Side-chain edits in a nanobody designed against a clostridial DUF1659 protein

The surface covered by this nanobody has two parts: a largely nonpolar helical face, and a strand with exposed backbone that runs into a polar loop. It belongs to the target, a DUF1659 domain-containing protein from Clostridium chauvoei. All structures and binding effects described here are computed, and none is measured.

Target sequence: MAATSELVKNSLKLSYLVGEKKTKTQSFKNIAESATDDQLVELSDGIEKLLAHSVETVRKEQIFKISKGI

Starting nanobody: QVQLVESGGGLVQAGGSLRLSCAASGRTSILIATGWFRQAQGKEREFVATITSHGGITYYTNSVKGRFTISRDDATNTVYLQMNSLKPEDTAIYYCAAATLGLEFDPIDPNSYDYWGQGTQVTVSS

Backbone model:
Amino acid sequence: MAATSELVKNSLKLSYLVGEKKTKTQSFKNIAESATDDQLVELSDGIEKLLAHSVETVRKEQIFKISKGI
Amino acid sequence: QVQLVESGGGLVQAGGSLRLSCAASGRTSILIATGWFRQAQGKEREFVATITSHGGITYYTNSVKGRFTISRDDATNTVYLQMNSLKPEDTAIYYCAAATLGLEFDPIDPNSYDYWGQGTQVTVSS
Repeated sequence: MAATSELVKNSLKLSYLVGEKKTKTQSFKNIAESATDDQLVELSDGIEKLLAHSVETVRKEQIFKISKGI
Repeated sequence: QVQLVESGGGLVQAGGSLRLSCAASGRTSILIATGWFRQAQGKEREFVATITSHGGITYYTNSVKGRFTISRDDATNTVYLQMNSLKPEDTAIYYCAAATLGLEFDPIDPNSYDYWGQGTQVTVSS
């Protein structure tokens, strides 16, 4: 049987500067696999309005479990 | 600061449909997500569905995927849960919940949600 890959964690990370060269990160866990990058940017833009800071980076972090098959 | 009012619950036969509404009022601009939890008698409150205030990102618990649809009307600050193909095991009190900005948001964790509605009863008869 062929090896398989399963998404086990899907997170969105928004990073922003809170002072000179200091970064803070807002995390969204369990983001739907179907979420498009355009939707993630729209979410980021909405969250930016609630922050006192501009969002510097938007990252999608994914962890997969790889199974060898039987 | 934010009030959530559910409506649309009731009694329905198995296979039927209901549409729940959650109207948000007050300082709704601080909300990042709105969703639904349900609690059957004798059970713990469980996650059903959520939608983000921006980007329209949705998430569903597995048992409702393909049957339930969450949507948001930005003009009225109202979130809807369209429930189709209802089963007796969907019987519960359905609570609207809304989250504000924190360092971490987990859509399935009730502790991520800061505001809660009063609940609306959904009863699905066999």

Residues are numbered sequentially along each chain, without an antibody numbering scheme. Target residues are labelled as such, and all others are the binder's. At the start, I32 in CDR1, T52, H54 and I57 in CDR2, and L101 in CDR3 rest on the target helix. L103 and F105 pair their backbones with target S27 and K29, while E104 and D106 form salt bridges to target K29. Each trial edits the parent sequence, meaning the best design so far, and is compared with it.

Trial 1. Given I32A+T52S+L103R, the model expects greatly diminished binding, and the edits are dropped. In the parent, I32 touches target I47, T52 touches target L43, and L103 pairs with target S27. Shortening the first two side chains may weaken the nonpolar packing, but the variant has no reliable docked structure in which to check this.

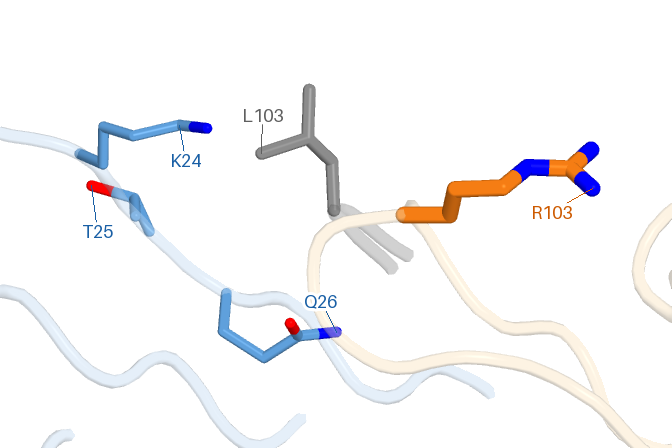
L103R beside target K24, T25 and Q26, with the old side chain gray, the new one orange and the target's residues blue. Only one of the repeated predictions is pictured each time, with dashes for its possible hydrogen bonds; the text goes by what most predictions agree on, which may be fewer bonds.

Trial 2. In silico, T52V+G55R+P107F should sharply lower affinity, so the parent sequence stays. T52 lies against target L43, the G55 backbone hydrogen-bonds to target Q39, and P107 rests on target N30. Arginine and phenylalanine add bulk that may not fit, although the variant cannot be placed with confidence and no single edit can be blamed.

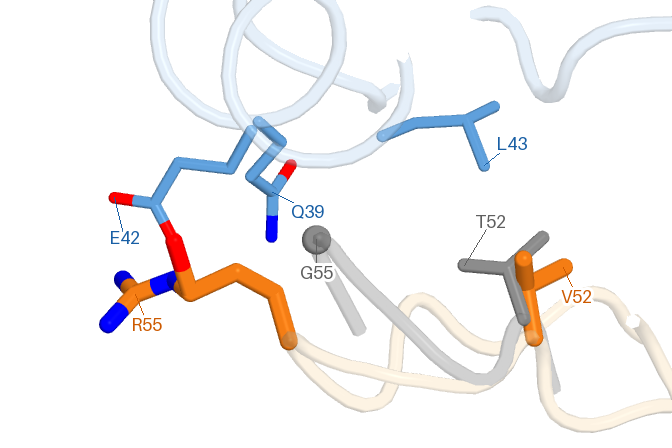
G55R and T52V with target Q39, E42 and L43.

Trial 3. Carrying H54F+G102R, the binder is predicted to bind more readily, and this becomes the parent sequence. H54 lay only against target G46, whereas F54 also reaches target L43, I47 and L50. Glycine leaves an open patch on a helix, which a flat nonpolar ring can plausibly cover. I32 gains target F28, and T52 loses target L43. R102, like the glycine before it, only grazes target Q26, so F54 is the likelier contributor.

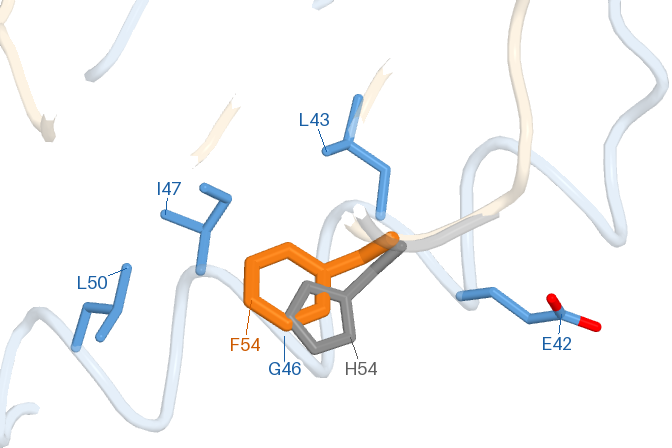
H54F with target E42, L43, G46, I47 and L50.

Trial 4. I30V+L101I+D106K, placed in the parent sequence, shifts predicted binding very unfavorably and is discarded. I30 only brushes target L50, but L101 packs against target I47, L50 and L51, and D106 lies along target K29 and hydrogen-bonds to target N30. A lysine next to target K29 may be repelled. With no dependable model of the complex, that remains an inference.

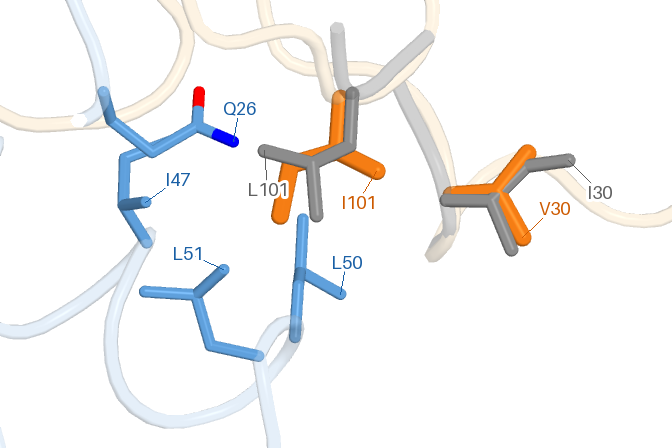
L101I and I30V, superposed on the parent's pose, with target Q26, I47, L50 and L51.

Trial 5. The modelled grip of the L101F+E104S variant loosens, and neither edit is kept. F101 retains target I47 and L51 and reaches target Q26, but loses target L50. S104 hardly reaches target K29, against which the longer glutamate packed, and I57 loses target L40. Either the ring's fit or the removal of an acid beside a lysine could account for the decline.

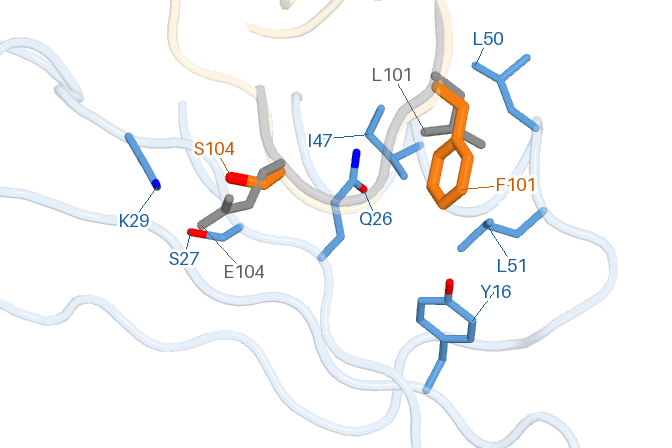
L101F and E104S with target Q26, K29, I47, L50 and L51.

Trial 6. Given F54K+T58V, the model expects diminished binding, and the parent sequence stands. K54 keeps only target G46, giving up the ring's packing on target L43, I47 and L50, although T52 regains target L43. Position 58 is at the margin of target A32 with either residue. The probable cost is a flexible, charged side chain on a nonpolar patch.

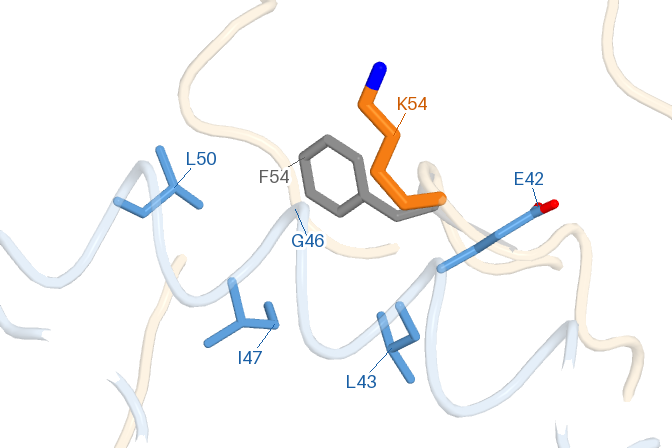
F54K with target L43, G46, I47 and L50.

Trial 7. In silico, S29W+L101H+F105M should lower affinity, so it is set aside. H101 hydrogen-bonds to target Q26 and retains target L51, but leaves target I47 and L50. M105 preserves the backbone pairing and the contact with target F28, and W29 is as peripheral as serine was. I108 gains target N30 while I57 loses target L40. The new hydrogen bond may be poor compensation for the lost packing.

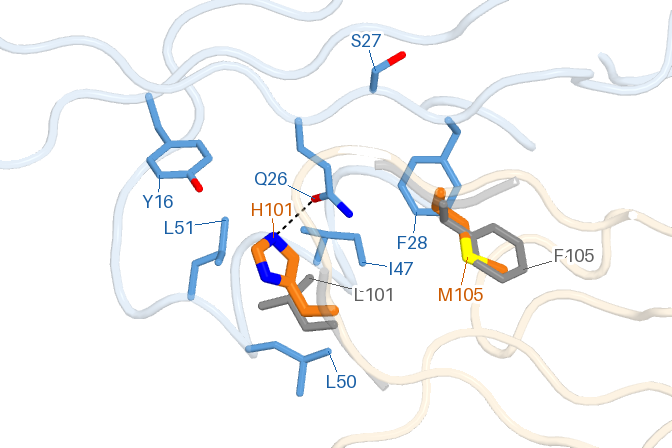
L101H and F105M with target Q26, F28, I47, L50 and L51.

Trial 8. With S29T+L101I+F105S, the binder is expected to bind less readily, and the parent sequence is retained. I101 holds target I47 and L51 but misses target L50. S105 still pairs with the strand and touches target F28, though serine has little surface to bury, and T29 stays marginal. Y59 gains target A32, I108 gains target N30, and I57 loses target L40. Loss of target L50 is common to this variant and those with F101 and H101, suggesting that the contact matters.

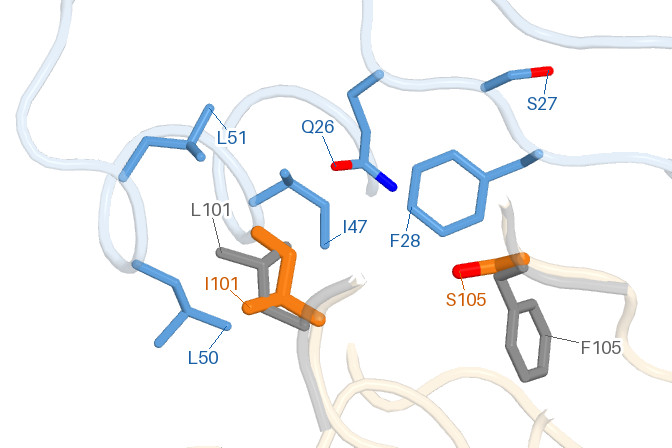
L101I and F105S with target Q26, F28, I47, L50 and L51.

Trial 9. G55A+Y59T+L103D, introduced into the parent sequence, shifts predicted binding favorably, and all three edits are carried forward. A55 exchanges glycine's backbone hydrogen bond to target Q39 for packing on target Q39, E42 and L43. D103 keeps the pairing with target S27 and adds a hydrogen bond to target Q26. T59 largely gives up tyrosine's contacts with target N30 and I31. T52 regains target L43, E104 gains target S27, and I57 loses target L40. The added methyl group and the polar contact are both plausible sources of the gain.

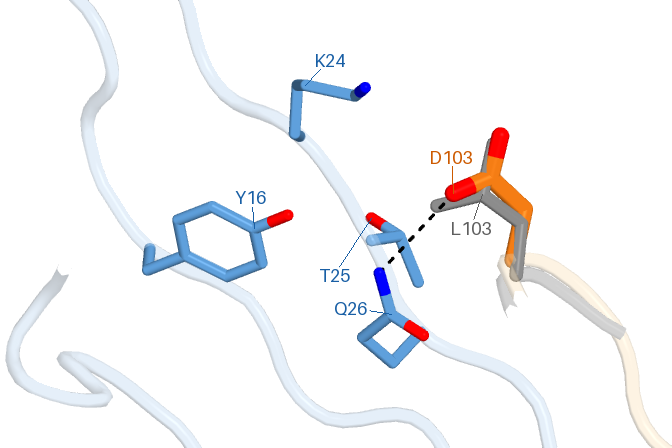
L103D with target Y16, K24, T25 and Q26.

Trial 10. The computed grip of the I32V+I57S+D106P variant loosens greatly, and it goes no further. In the parent, I32 contacts target F28 and I47, I57 covers target A35, Q39 and L43, and D106 engages target K29 and N30. The edits remove nonpolar bulk and an acid while constraining the CDR3 backbone. No trustworthy pose emerges to show which matters most.

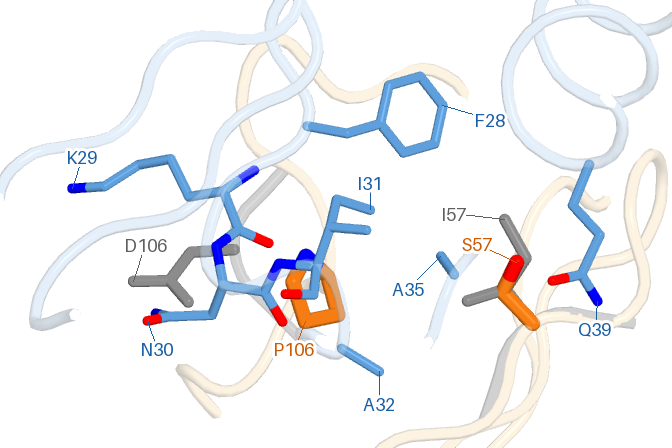
I57S and D106P, superposed on the parent's pose, with target K29, N30, A35 and Q39.

Trial 11. Given F54L+A55G, the model expects diminished binding, so F54 and A55 remain. L54 touches only target G46, as histidine and lysine did. G55 recovers its hydrogen bond to target Q39 but forfeits alanine's packing, while I57 regains target L40. Nonpolar character alone seems insufficient at position 54, where only phenylalanine has spanned the patch.

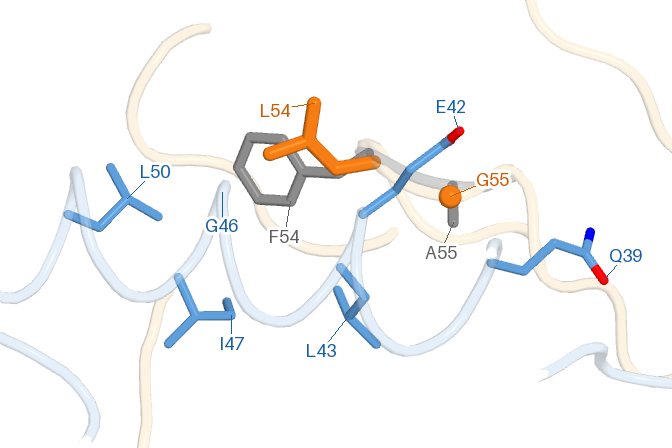
F54L and A55G with target Q39, E42, L43, G46, I47 and L50.

Trial 12. In silico, T59D+D103S should leave affinity about the same, and the parent sequence is kept. S103 loses the hydrogen bond to target Q26 but maintains the backbone pairing with target S27. D59 settles against target A32, and L101 gains target Q26. Either the aspartate's hydrogen bond is worth little here or the new contacts offset its loss.

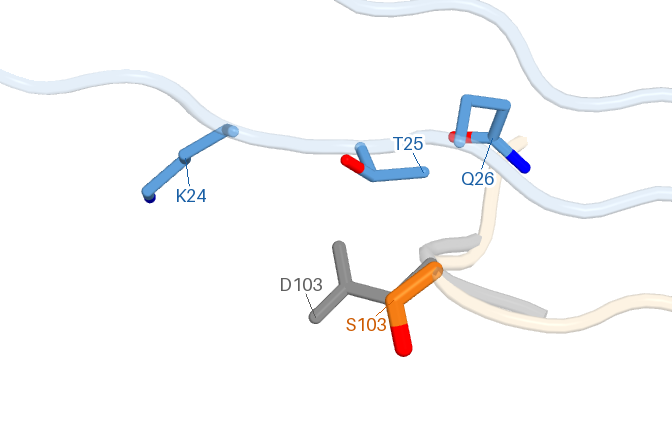
D103S with target K24, T25 and Q26.

Trial 13. Bearing T52F+L101R, the binder is predicted to bind more readily, and this is the new parent sequence. F52 extends from target L43 to target F28 and I31, bridging helix and strand, although I32 loses target F28. R101 keeps leucine's contacts with target L50 and L51, recovers target I47 and hydrogen-bonds to target Q26. Its long aliphatic stem apparently supplies packing while its tip finds a polar partner, a combination histidine achieved only in part. R102 and D103 now make backbone hydrogen bonds to target Q26, and I108 meets target N30. The two edits' contributions cannot be separated.

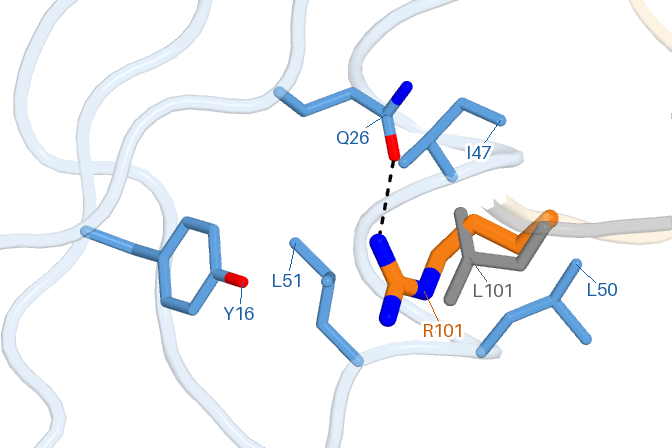
L101R with target Y16, Q26, I47, L50 and L51.

Trial 14. R101T+D106E+P107R, placed in the parent sequence, shifts modelled binding very unfavorably and is not adopted. The short T101 reaches only target L50, losing target Q26, I47 and L51. E106 still hydrogen-bonds to target N30 but forms no salt bridge with target K29. R107 adds a hydrogen bond to the backbone of target N30, yet D103, E104 and I108 each lose a contact. Several supports of CDR3 appear to weaken together.

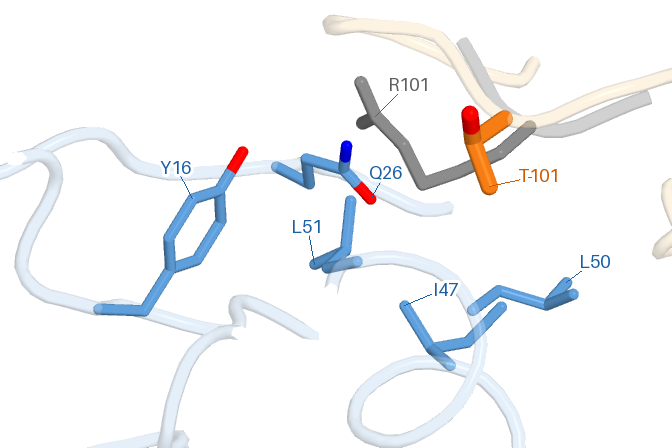
R101T with target Y16, Q26, I47, L50 and L51.

Trial 15. The predicted grip of the S29M+A55F variant loosens, leaving the parent sequence in place. M29, like serine, scarcely meets target L50. F55 touches target E42 but loses alanine's contacts with target Q39 and L43, which suggests a space that suits a methyl group better than a ring.

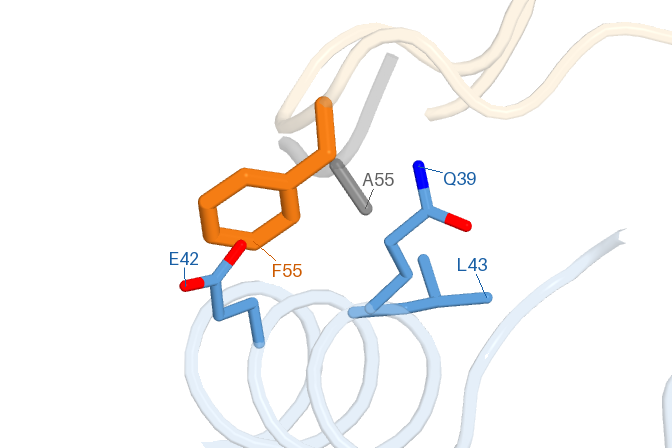
A55F with target Q39, E42 and L43.

Trial 16. Given F52W+D103S, the model expects greatly diminished binding, and the edits are dropped. W52 touches target F28, I31 and L43, just as phenylalanine did. S103 keeps its pairing with target S27, but positions 101, 102 and 103 all lose their hydrogen bonds to target Q26. I32 gains target F28, and T59 bonds to the backbone of target N30. D103S was tolerated alongside T59D, so either the larger ring disturbs the fit or aspartate matters more once R101 is present.

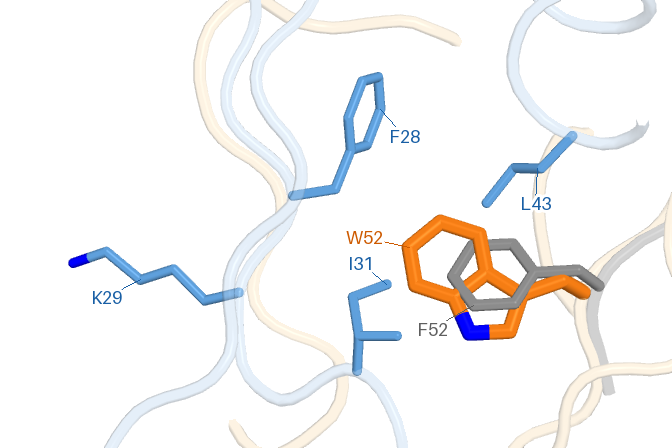
F52W with target F28, K29, I31 and L43.

The best design overall is that of trial 13, which differs from the start by T52F+H54F+G55A+Y59T+L101R+G102R+L103D. Its interface is modelled with confidence, and its predicted binding is far better than that of the starting nanobody.

Final sequence: QVQLVESGGGLVQAGGSLRLSCAASGRTSILIATGWFRQAQGKEREFVATIFSFAGITTYTNSVKGRFTISRDDATNTVYLQMNSLKPEDTAIYYCAAATRRDEFDPIDPNSYDYWGQGTQVTVSS

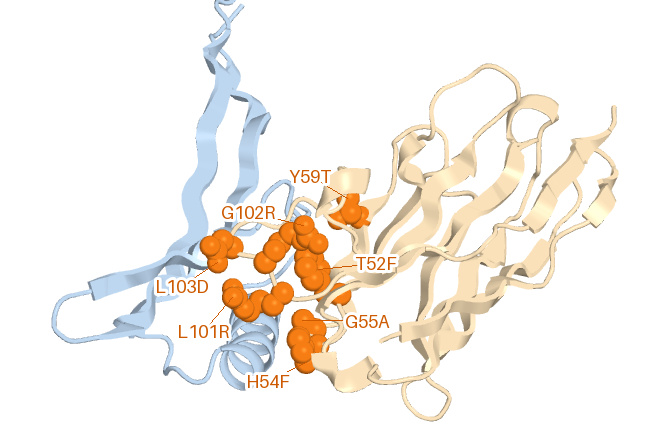
The final complex, with the target pale blue, the binder pale orange and the side chains that differ from the start as orange spheres.

On the target's helical face, the predictions favor closely fitted nonpolar side chains: phenylalanine at 54 over target G46, phenylalanine at 52 between target F28 and L43, and alanine at 55, with I32 and I57 retained. Position 101 does best with a long side chain that covers target I47, L50 and L51 and hydrogen-bonds to target Q26. Along the strand and loop, the favored binder keeps the backbone pairing of D103 and F105 with target S27 and K29, the acids E104 and D106 beside target K29, and P107 against target N30.

The predictions disfavor designs with bulky residues at 55, tryptophan at 52, lysine or leucine at 54, a residue at 101 that covers less of the helix, or replacements for D106. Positions 29, 30 and 58 lie at the rim and show little promise. Because every trial combines edits, these preferences are inferred from recurring patterns and are not established for any one residue.